The residue that gives this site its character is an arginine in the middle of a β-strand, a long, positively charged side chain with valines for near neighbours. A binder here has to satisfy that charge and also cover the greasy surface around it. The target is a bacterial HicA family toxin, the toxin half of a type II toxin-antitoxin pair, and the binder is a nanobody of 118 residues. Every structure and every binding effect described here is a computational prediction, not a laboratory measurement.

Target sequence: MRRRHQRTLERMRAVPTPADIRWAEIASLLNALGVVLVERAGSRVQLVKGSDSIVVHKPHPSPETRRETVRDILRFIERIEG
Starting nanobody: EVQLQASGGGLVQPGGSLRLSCAASGITISTYTMSWYRQAPGKQREVVATILSNGRIIYQDSVEGRFTISRDMAKNTVYLQMNSLKPEDTAVYFCNARSESYDGENYWGQGTQVTVSS

Folding the sequences together gives this model.
Amino acid sequence: MRRRHQRTLERMRAVPTPADIRWAEIASLLNALGVVLVERAGSRVQLVKGSDSIVVHKPHPSPETRRETVRDILRFIERIEG
Amino acid sequence: EVQLQASGGGLVQPGGSLRLSCAASGITISTYTMSWYRQAPGKQREVVATILSNGRIIYQDSVEGRFTISRDMAKNTVYLQMNSLKPEDTAVYFCNARSESYDGENYWGQGTQVTVSS
């Protein structure tokens, strides 16, 4: 995993959760972890690894990811890494 | 050169069926996420069905139970079987191949028109 992805993961783990993490940074990290991002209707994205998945709303038009979405994705990452 | 050749569209009455085909060359479909998208006039293109390289399948809610995505690895071809067609399924349908690496290779085929009209 590249240094930039480690930094993104560290930012997602920060307390309090940052409001300025861009979706593209999270998407790049997820891809590096082997997660496939699948488009769904209504600006939804399904995050898939093996049999695990969650559905989240990606930000639009703003590039920043809402704190709740960051936390949901972090819980997903910890589940697939565990 | 990568080519995705979509075919099988046509005019059909409500309740009818069609089978779309997407023949791929220049890639091996088994290592890509393959999807069908559609675009109706005046609307944004939307994903309809996706099959991941590992075989996991995801459908848009409005087509689940009516459409079936499948692959034939020997023919390097992806299919979309469309049953119980409704007027709201009218659109140009596109085949898509996406790399599962973060490098983001993304290939589109030409569309095939599906028209569901009484």

Numbering runs straight along each chain, so the nanobody positions are not Kabat or IMGT numbers.

The arginine is the target's Arg40. In the starting model, the nanobody's Asp61 forms a salt bridge with it and Val47 packs against it, both from the framework. Framework Tyr37 hydrogen-bonds to the target's Glu39. CDR2 does most of the remaining work: Thr50, Leu52 and Ile58 cover the strand residues Val36, Val38, Gln46 and Val48, while Arg56 reaches the loop at Gly50, Ser51, Asp52 and Ser53. From CDR3, Glu100 packs on Val36 and Tyr102 sits at Asn31, on a helix. Each candidate below is made from the best design so far, which I'll call the reference.

The first candidate carries Ile58Phe, in CDR2. Introducing Ile58Phe is predicted to leave binding to the target about the same, so the reference stays as it is. Ile58 packs on the target's Val38, Arg40 and Gln46; Phe58 keeps Val38 and Gln46 and picks up Val48 in place of Arg40. Nearby, the binder's Asp61 loses its salt bridge with Arg40, while the backbone of Tyr59 gains a hydrogen bond to that same arginine and Arg98 gains a salt bridge with Glu39. The likely reading is a trade, with new contacts offsetting the lost one.

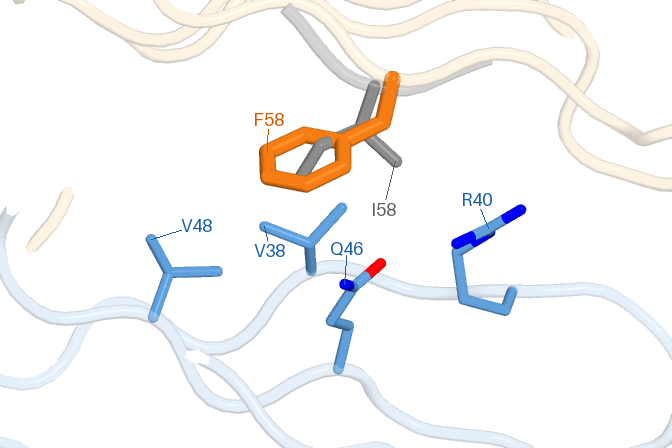
Close-up of Ile58Phe, with the old side chain in gray, the new one in orange and the target's Val38, Arg40, Gln46 and Val48 in blue. Each close-up shows one of several predicted models, with close polar atoms joined by dashes; some don't hold up in repeat predictions, and the text doesn't count them.

The next candidate combines Ile58Leu in CDR2 with Glu100Asp in CDR3. This variant is predicted to be a weaker binder than the reference, which is kept. In the reference, Ile58 lies over Val38, Arg40 and Gln46 of the target, and Glu100 packs on Val36. The model gives no reliable placement for the double variant, so its new contacts can't be read. Asp is one carbon shorter than Glu and may reach Val36 less well, but the pair can't be separated here.

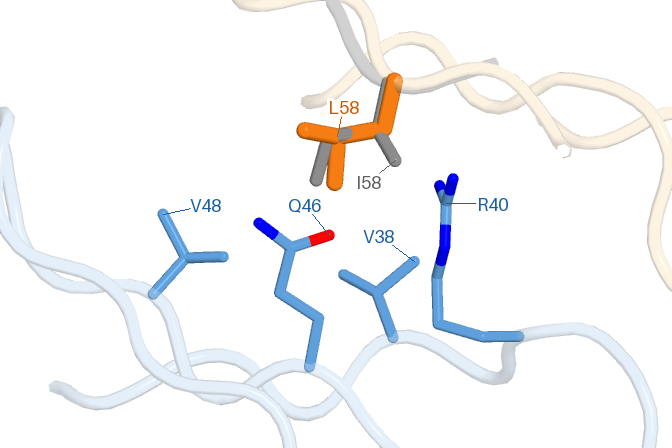
Close-up of Ile58Leu, with the target's Val38, Arg40, Gln46 and Val48.

Next comes Thr33Asp, a single substitution in CDR1. Judged against the reference, Thr33Asp is predicted to confer far weaker binding, and it is not carried forward. Thr33 only grazes the target's Val36, so little direct contact is at stake. The variant has no trustworthy docked arrangement. A plausible reason is that a negative charge is poorly placed beside a hydrophobic valine.

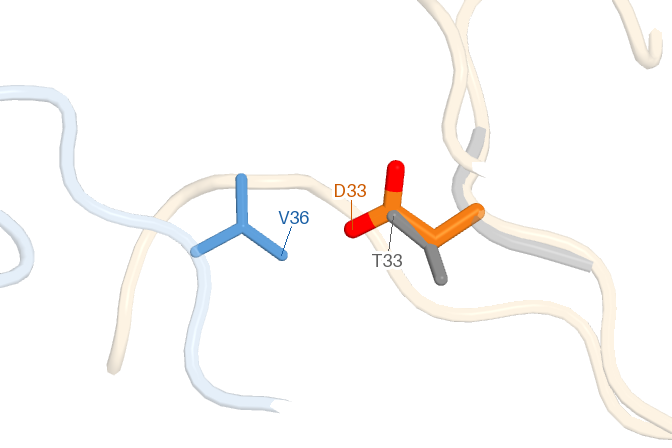
Close-up of Thr33Asp near the target's Val36, with the variant laid onto the earlier design's pose.

The next candidate pairs Leu52Arg with Tyr59Phe, both in CDR2. With these two substitutions, the binder is predicted to hold the target far less firmly, and the reference is unchanged. Leu52 packs on the target's Val36 and Val48, whereas Tyr59 makes only a marginal contact with Arg40. No dependable pose comes out for the variant. Arg52 would put a positive charge against two valines, which probably costs more than losing a hydroxyl at position 59, though the pair was not split.

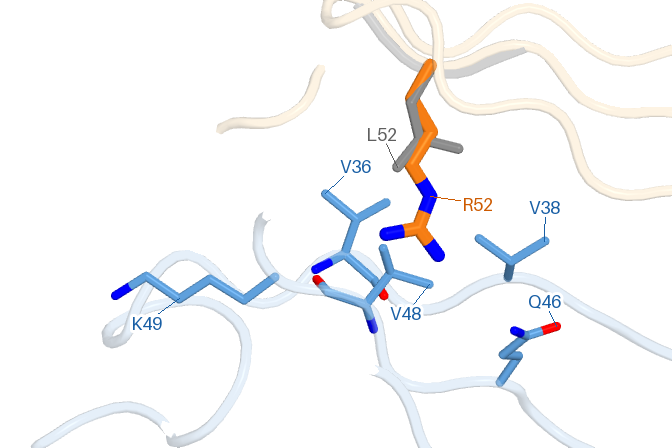
Close-up of Leu52Arg, with the target's Val36, Val38, Gln46, Val48 and Lys49 and the variant laid onto the earlier design's pose.

Arg56Ser in CDR2 arrives together with Arg98Asp in CDR3. Introducing the two is predicted to lower binding to the target by a large margin, so the reference stands. Arg56 packs on the target's Val48 and Ser51, and its side chain hydrogen-bonds to the backbone of Gly50, Ser51 and Asp52 and to Ser53. Arg98 just brushes Glu39. The variant can't be placed with confidence. Ser is probably too short to replace Arg56's reach, and Asp98 would set a negative charge near the negative Glu39; either could contribute.

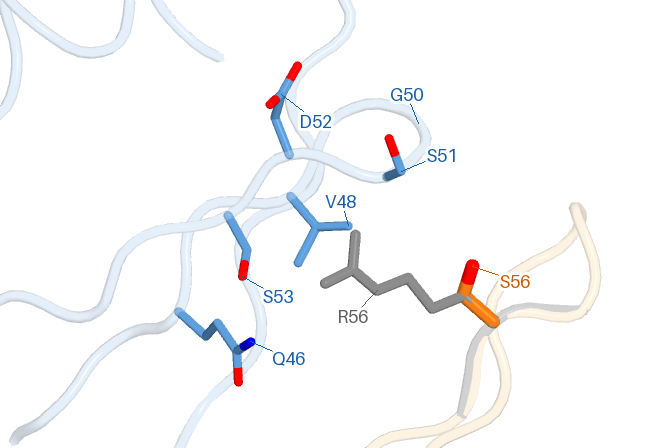
Close-up of Arg56Ser, with the target's Gln46, Val48, Gly50, Ser51, Asp52 and Ser53 and the variant laid onto the earlier design's pose.

Another CDR2 pair follows: Leu52Ala and Arg56Asn. The double variant is predicted to be a far weaker binder than the reference, which remains in place. Leu52 covers the target's Val36 and Val48, and Arg56 supplies the hydrogen bonds to the loop from Gly50 to Ser53. Neither new side chain has a position worth trusting. Both are smaller than what they replace, so lost reach and lost hydrophobic cover are the likely problem, in unknown proportions.

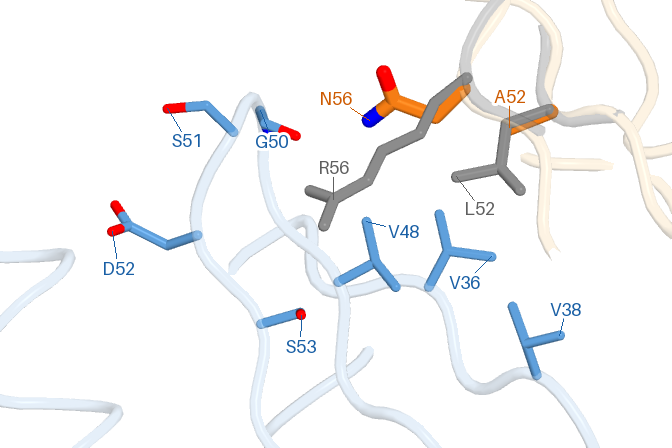
Close-up of Arg56Asn and Leu52Ala, with the target's Val36, Val38, Val48, Gly50, Ser51, Asp52 and Ser53 and the variant laid onto the earlier design's pose.

Now take Arg56Tyr with Ile58Asn, again both in CDR2. Judged against the reference, the pair is predicted to confer much diminished binding, and it is dropped. It gives up Arg56's bonds to the 50 to 53 loop and Ile58's packing on Val38, Arg40 and Gln46 of the target. The modelled complex is too uncertain to show what replaces them. Asn58 is polar where the reference has a hydrophobic side chain against Val38, which may be part of the trouble.

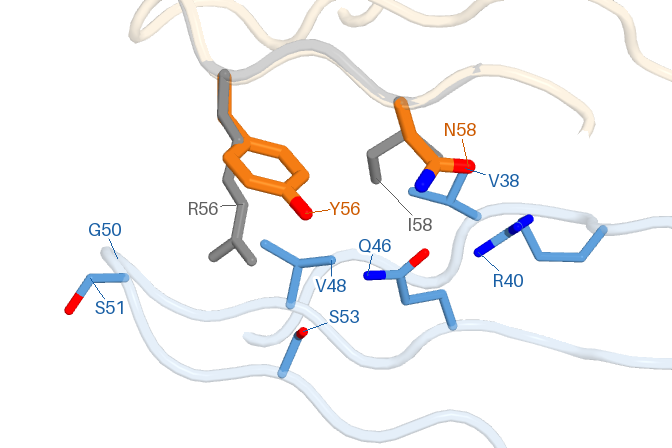
Close-up of Arg56Tyr and Ile58Asn, with the target's Val38, Arg40, Gln46, Val48, Gly50, Ser51 and Ser53 and the variant laid onto the earlier design's pose.

The next candidate joins Ile58Leu in CDR2 to Tyr102Phe in CDR3. With both in place, the binder is predicted to hold the target about as firmly as before, and the reference does not change. The pose itself moves, though. Leu58 packs on the target's Val38 and Val48, and Phe102 leaves Asn31 for Met1 and Leu33. Tyr37 loses its hydrogen bond to Glu39, while Tyr59's backbone gains one to Arg40. Tyr102's lost bond to Asn31 came from its backbone, so the missing hydroxyl doesn't directly account for it. New contacts seem to make up for old ones.

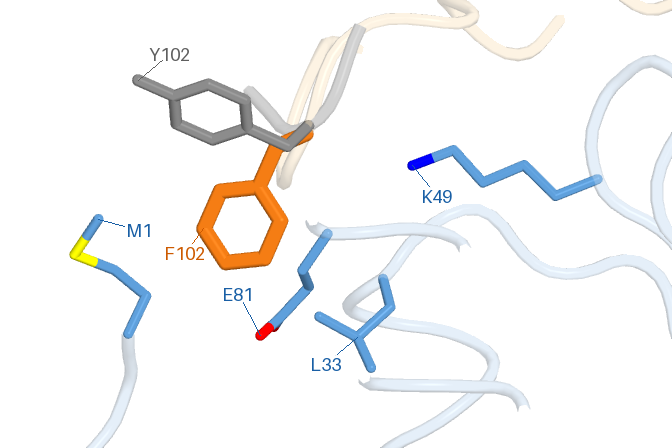
Close-up of Tyr102Phe, with the target's Met1, Leu33, Lys49 and Glu81 and the old binder laid onto the new pose.

Leu52Ile in CDR2 comes next, together with Arg98Lys in CDR3. Introducing them is predicted to raise binding to the target, and this design becomes the new reference. Ile52 still packs on the target's Val48 but no longer on Val36, and Lys98 has no lasting contact, much as Arg98 only skimmed Glu39. Both swaps are conservative, one hydrophobic for another and one positive charge for another. The contacts don't explain the gain, and nothing shows which substitution brings it.

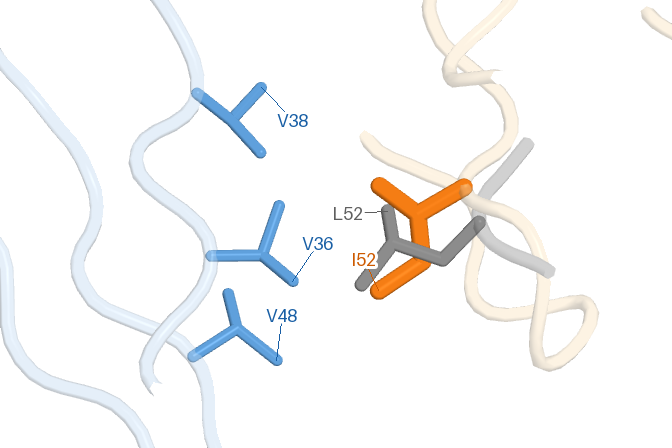
Close-up of Leu52Ile, with the target's Val36, Val38 and Val48.

Working from that new reference, the next candidate has Arg56Pro in CDR2 and Tyr102Leu in CDR3. This variant is predicted to be a far weaker binder than the reference, which is retained. Arg56 is still hydrogen-bonded to the target's Gly50, Ser51 and Ser53, and Tyr102 now packs on Ala27, Ser28 and Asn31. The variant yields no arrangement to rely on. Pro has no side chain group to hydrogen-bond with, which would remove Arg56's polar role; Leu102's share is unknown.

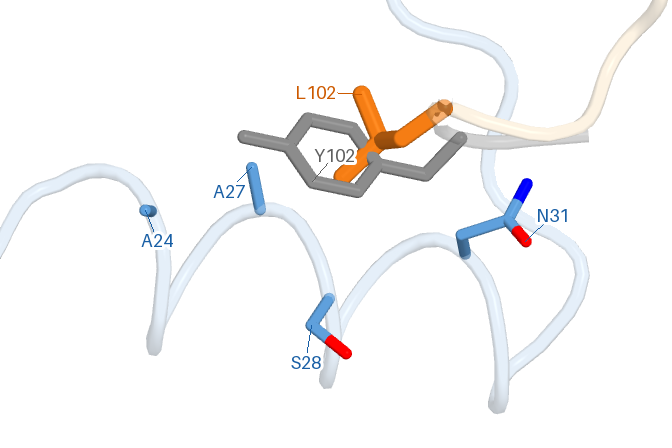
Close-up of Tyr102Leu, with the target's Ala24, Ala27, Ser28 and Asn31 and the variant laid onto the earlier design's pose.

Arg56Lys and Ile58Gln, both in CDR2, make up the next candidate. Judged against the reference, the pair is predicted to confer far poorer binding and goes no further. Arg56 holds the target's loop at Gly50, Ser51 and Ser53, and Ile58 packs on Val38, Arg40 and Gln46. The model loses confidence in how the variant sits. Lys56 keeps the positive charge, so charge alone doesn't seem to be enough; polar Gln58 may also suit Val38 badly.

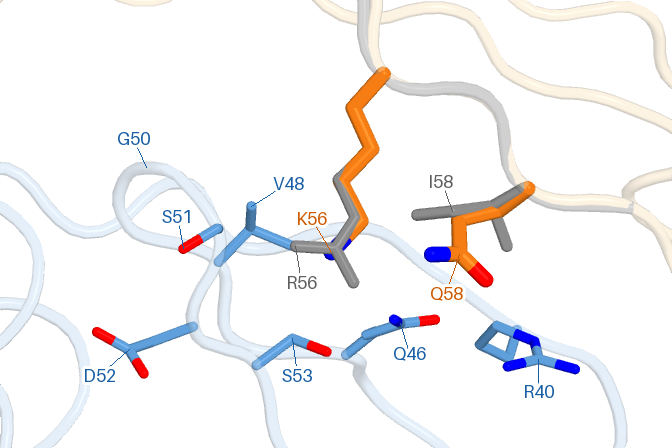
Close-up of Arg56Lys and Ile58Gln, with the target's Arg40, Gln46, Val48, Gly50, Ser51, Asp52 and Ser53 and the variant laid onto the earlier design's pose.

Ile58Phe now returns, this time on the reference carrying Ile52 and Lys98. With Ile58Phe, the binder is predicted to hold the target more firmly, and it becomes the reference. As before, Phe58 packs on the target's Val38, Gln46 and Val48, Asp61 gives up its salt bridge with Arg40, and Tyr59's backbone bonds to Arg40. What differs is Arg56, which adds packing on Ser51 and a hydrogen bond to the backbone of Asp52. That extra hold on the loop may be why the same substitution pays off here.

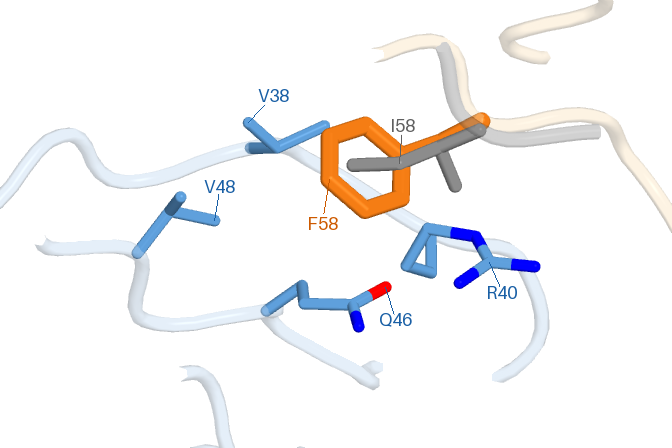
Close-up of Ile58Phe in the newer design, with the target's Val38, Arg40, Gln46 and Val48.

Staying at that position, the next candidate is Phe58Trp alone. Introducing Phe58Trp is predicted to lower binding to the target severely, so Phe58 stays. Phe58 packs on the target's Val38, Gln46 and Val48, and no credible pose shows Trp58 doing the same. Both side chains are aromatic, so the greater bulk of Trp is the likeliest obstacle.

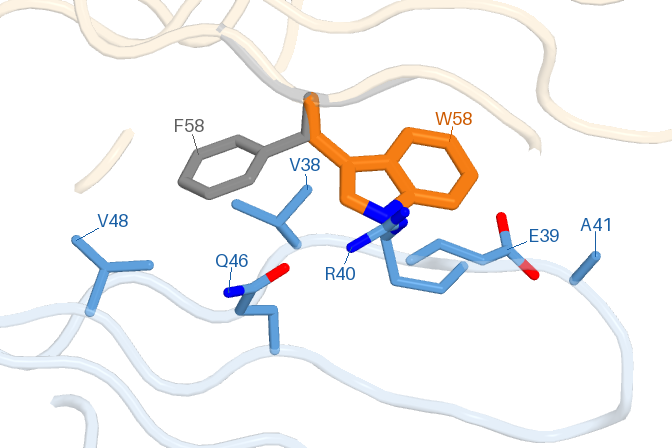
Close-up of Phe58Trp, with the target's Val38, Glu39, Arg40, Ala41, Gln46 and Val48 and the variant laid onto the earlier design's pose.

Asn54Phe, another single substitution in CDR2, follows. The Asn54Phe variant is predicted to be a weaker binder than the reference, which is kept. The side chain of Asn54 hydrogen-bonds to the backbone of the target's Gly50, and Phe54 finds no stable contact. Phe can't form that side-chain hydrogen bond, which fits the loss.

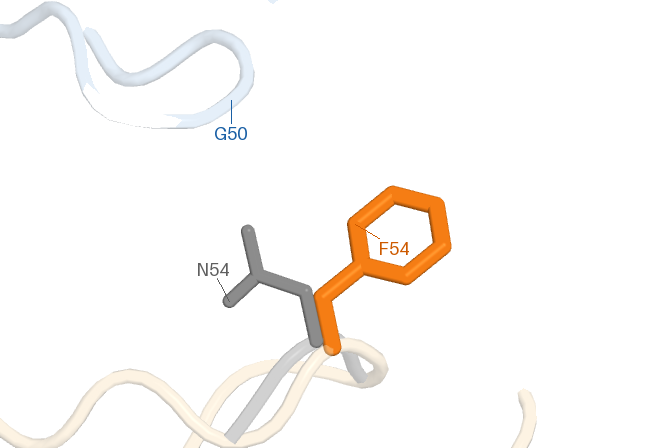
Close-up of Asn54Phe, with the target's Gly50.

Two neighbours change together in the next candidate, Phe58Asp and Tyr59Glu. Judged against the reference, they are predicted to confer drastically diminished binding, and neither is kept. Phe58 packs on the target's Val38, Gln46 and Val48, and Tyr59 bonds to Arg40 through its backbone. The variant has no convincing pose. Opposite charge near Arg40 might sound attractive, but Asp58 also replaces a hydrophobic side chain facing two valines, a probable cost.

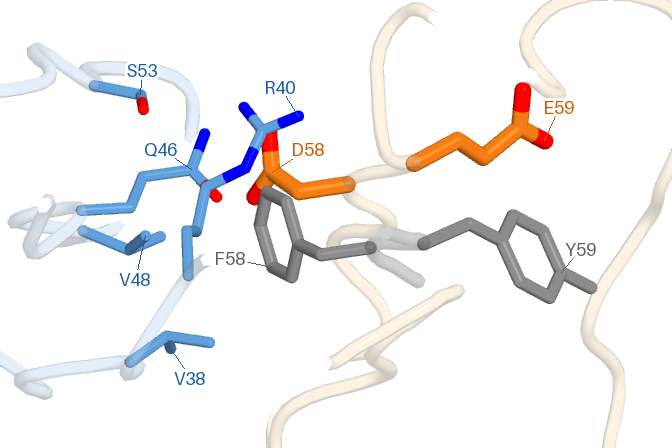
Close-up of Phe58Asp and Tyr59Glu, with the target's Val38, Arg40, Gln46, Val48 and Ser53.

The next candidate brings Arg56Gln in CDR2 and Glu100Tyr in CDR3. With this pair, the binder is predicted to hold the target more firmly, and it becomes the reference. Gln56 keeps just one of Arg56's bonds, to the backbone of the target's Gly50. Tyr100 does far more than Glu100, which only packed on Val36: its side chain hydrogen-bonds to the backbone of Asn31, Gly34 and Val35, and it packs on Asn31, Gly34 and Val36. Tyr offers both an aromatic surface and a polar hydroxyl, which suits this mixed patch. The contacts suggest that Tyr100 outweighs what Gln56 gives up, but the two were not tested apart.

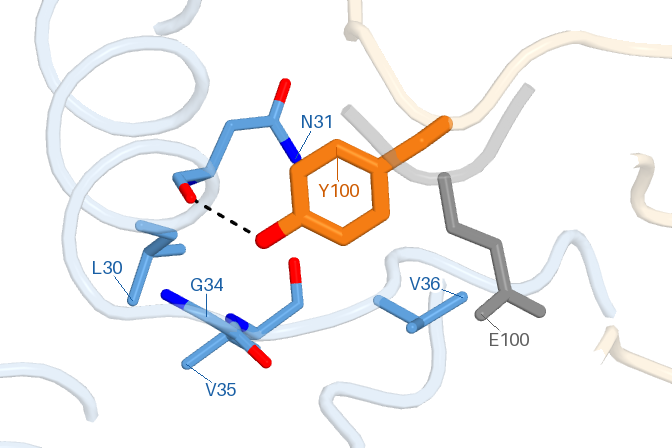
Close-up of Glu100Tyr, with the target's Leu30, Asn31, Gly34, Val35 and Val36.

That last design is the best overall, and it is predicted to bind far better than the starting nanobody. It carries Leu52Ile, Arg56Gln, Ile58Phe, Arg98Lys and Glu100Tyr.

Final nanobody: EVQLQASGGGLVQPGGSLRLSCAASGITISTYTMSWYRQAPGKQREVVATIISNGQIFYQDSVEGRFTISRDMAKNTVYLQMNSLKPEDTAVYFCNAKSYSYDGENYWGQGTQVTVSS

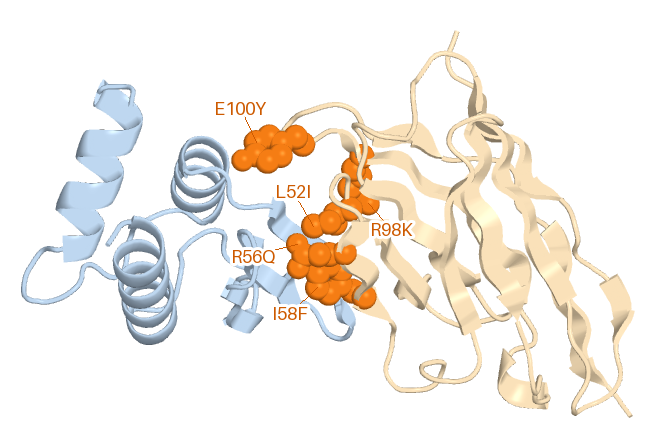
The whole final complex, with the target in pale blue, the binder in pale orange and the side chains that differ from the start as orange spheres.

So what does this target want from a binder? The predictions favor a hydrophobic CDR2 face over the strand valines. Position 58 is the clearest case: Phe suits it best, Trp alone is badly disfavored, and Asn, Gln and Asp all appear only in failing pairs. Position 52 seems to want a mid-sized hydrophobic such as Leu or Ile, since the pairs containing Arg or Ala there fare far worse.

At the loop around the target's Gly50, polar side chains that can hydrogen-bond to the backbone look valuable. Asn54 is worth keeping, because Phe there is predicted to weaken binding by itself. Position 56 is less settled: Ser, Asn, Tyr, Pro and Lys all sit in much weaker pairs, while Gln is accepted alongside Tyr100.

In CDR3, a Tyr at 100 is favored for joining the Asn31 helix end to the Gly34 and Val35 loop, with the caveat that it came with Gln56. Tyr102 adds helix packing on Trp23, Ala24 and Ala27 in the final model, though Phe there, paired with Leu58, was predicted to cost nothing overall.

As for the target's Arg40, a salt bridge isn't essential in these models: the final design meets it with Val47 packing and Tyr59's backbone. Avoid a negative charge at position 33, and be wary of placing any charge against the valines.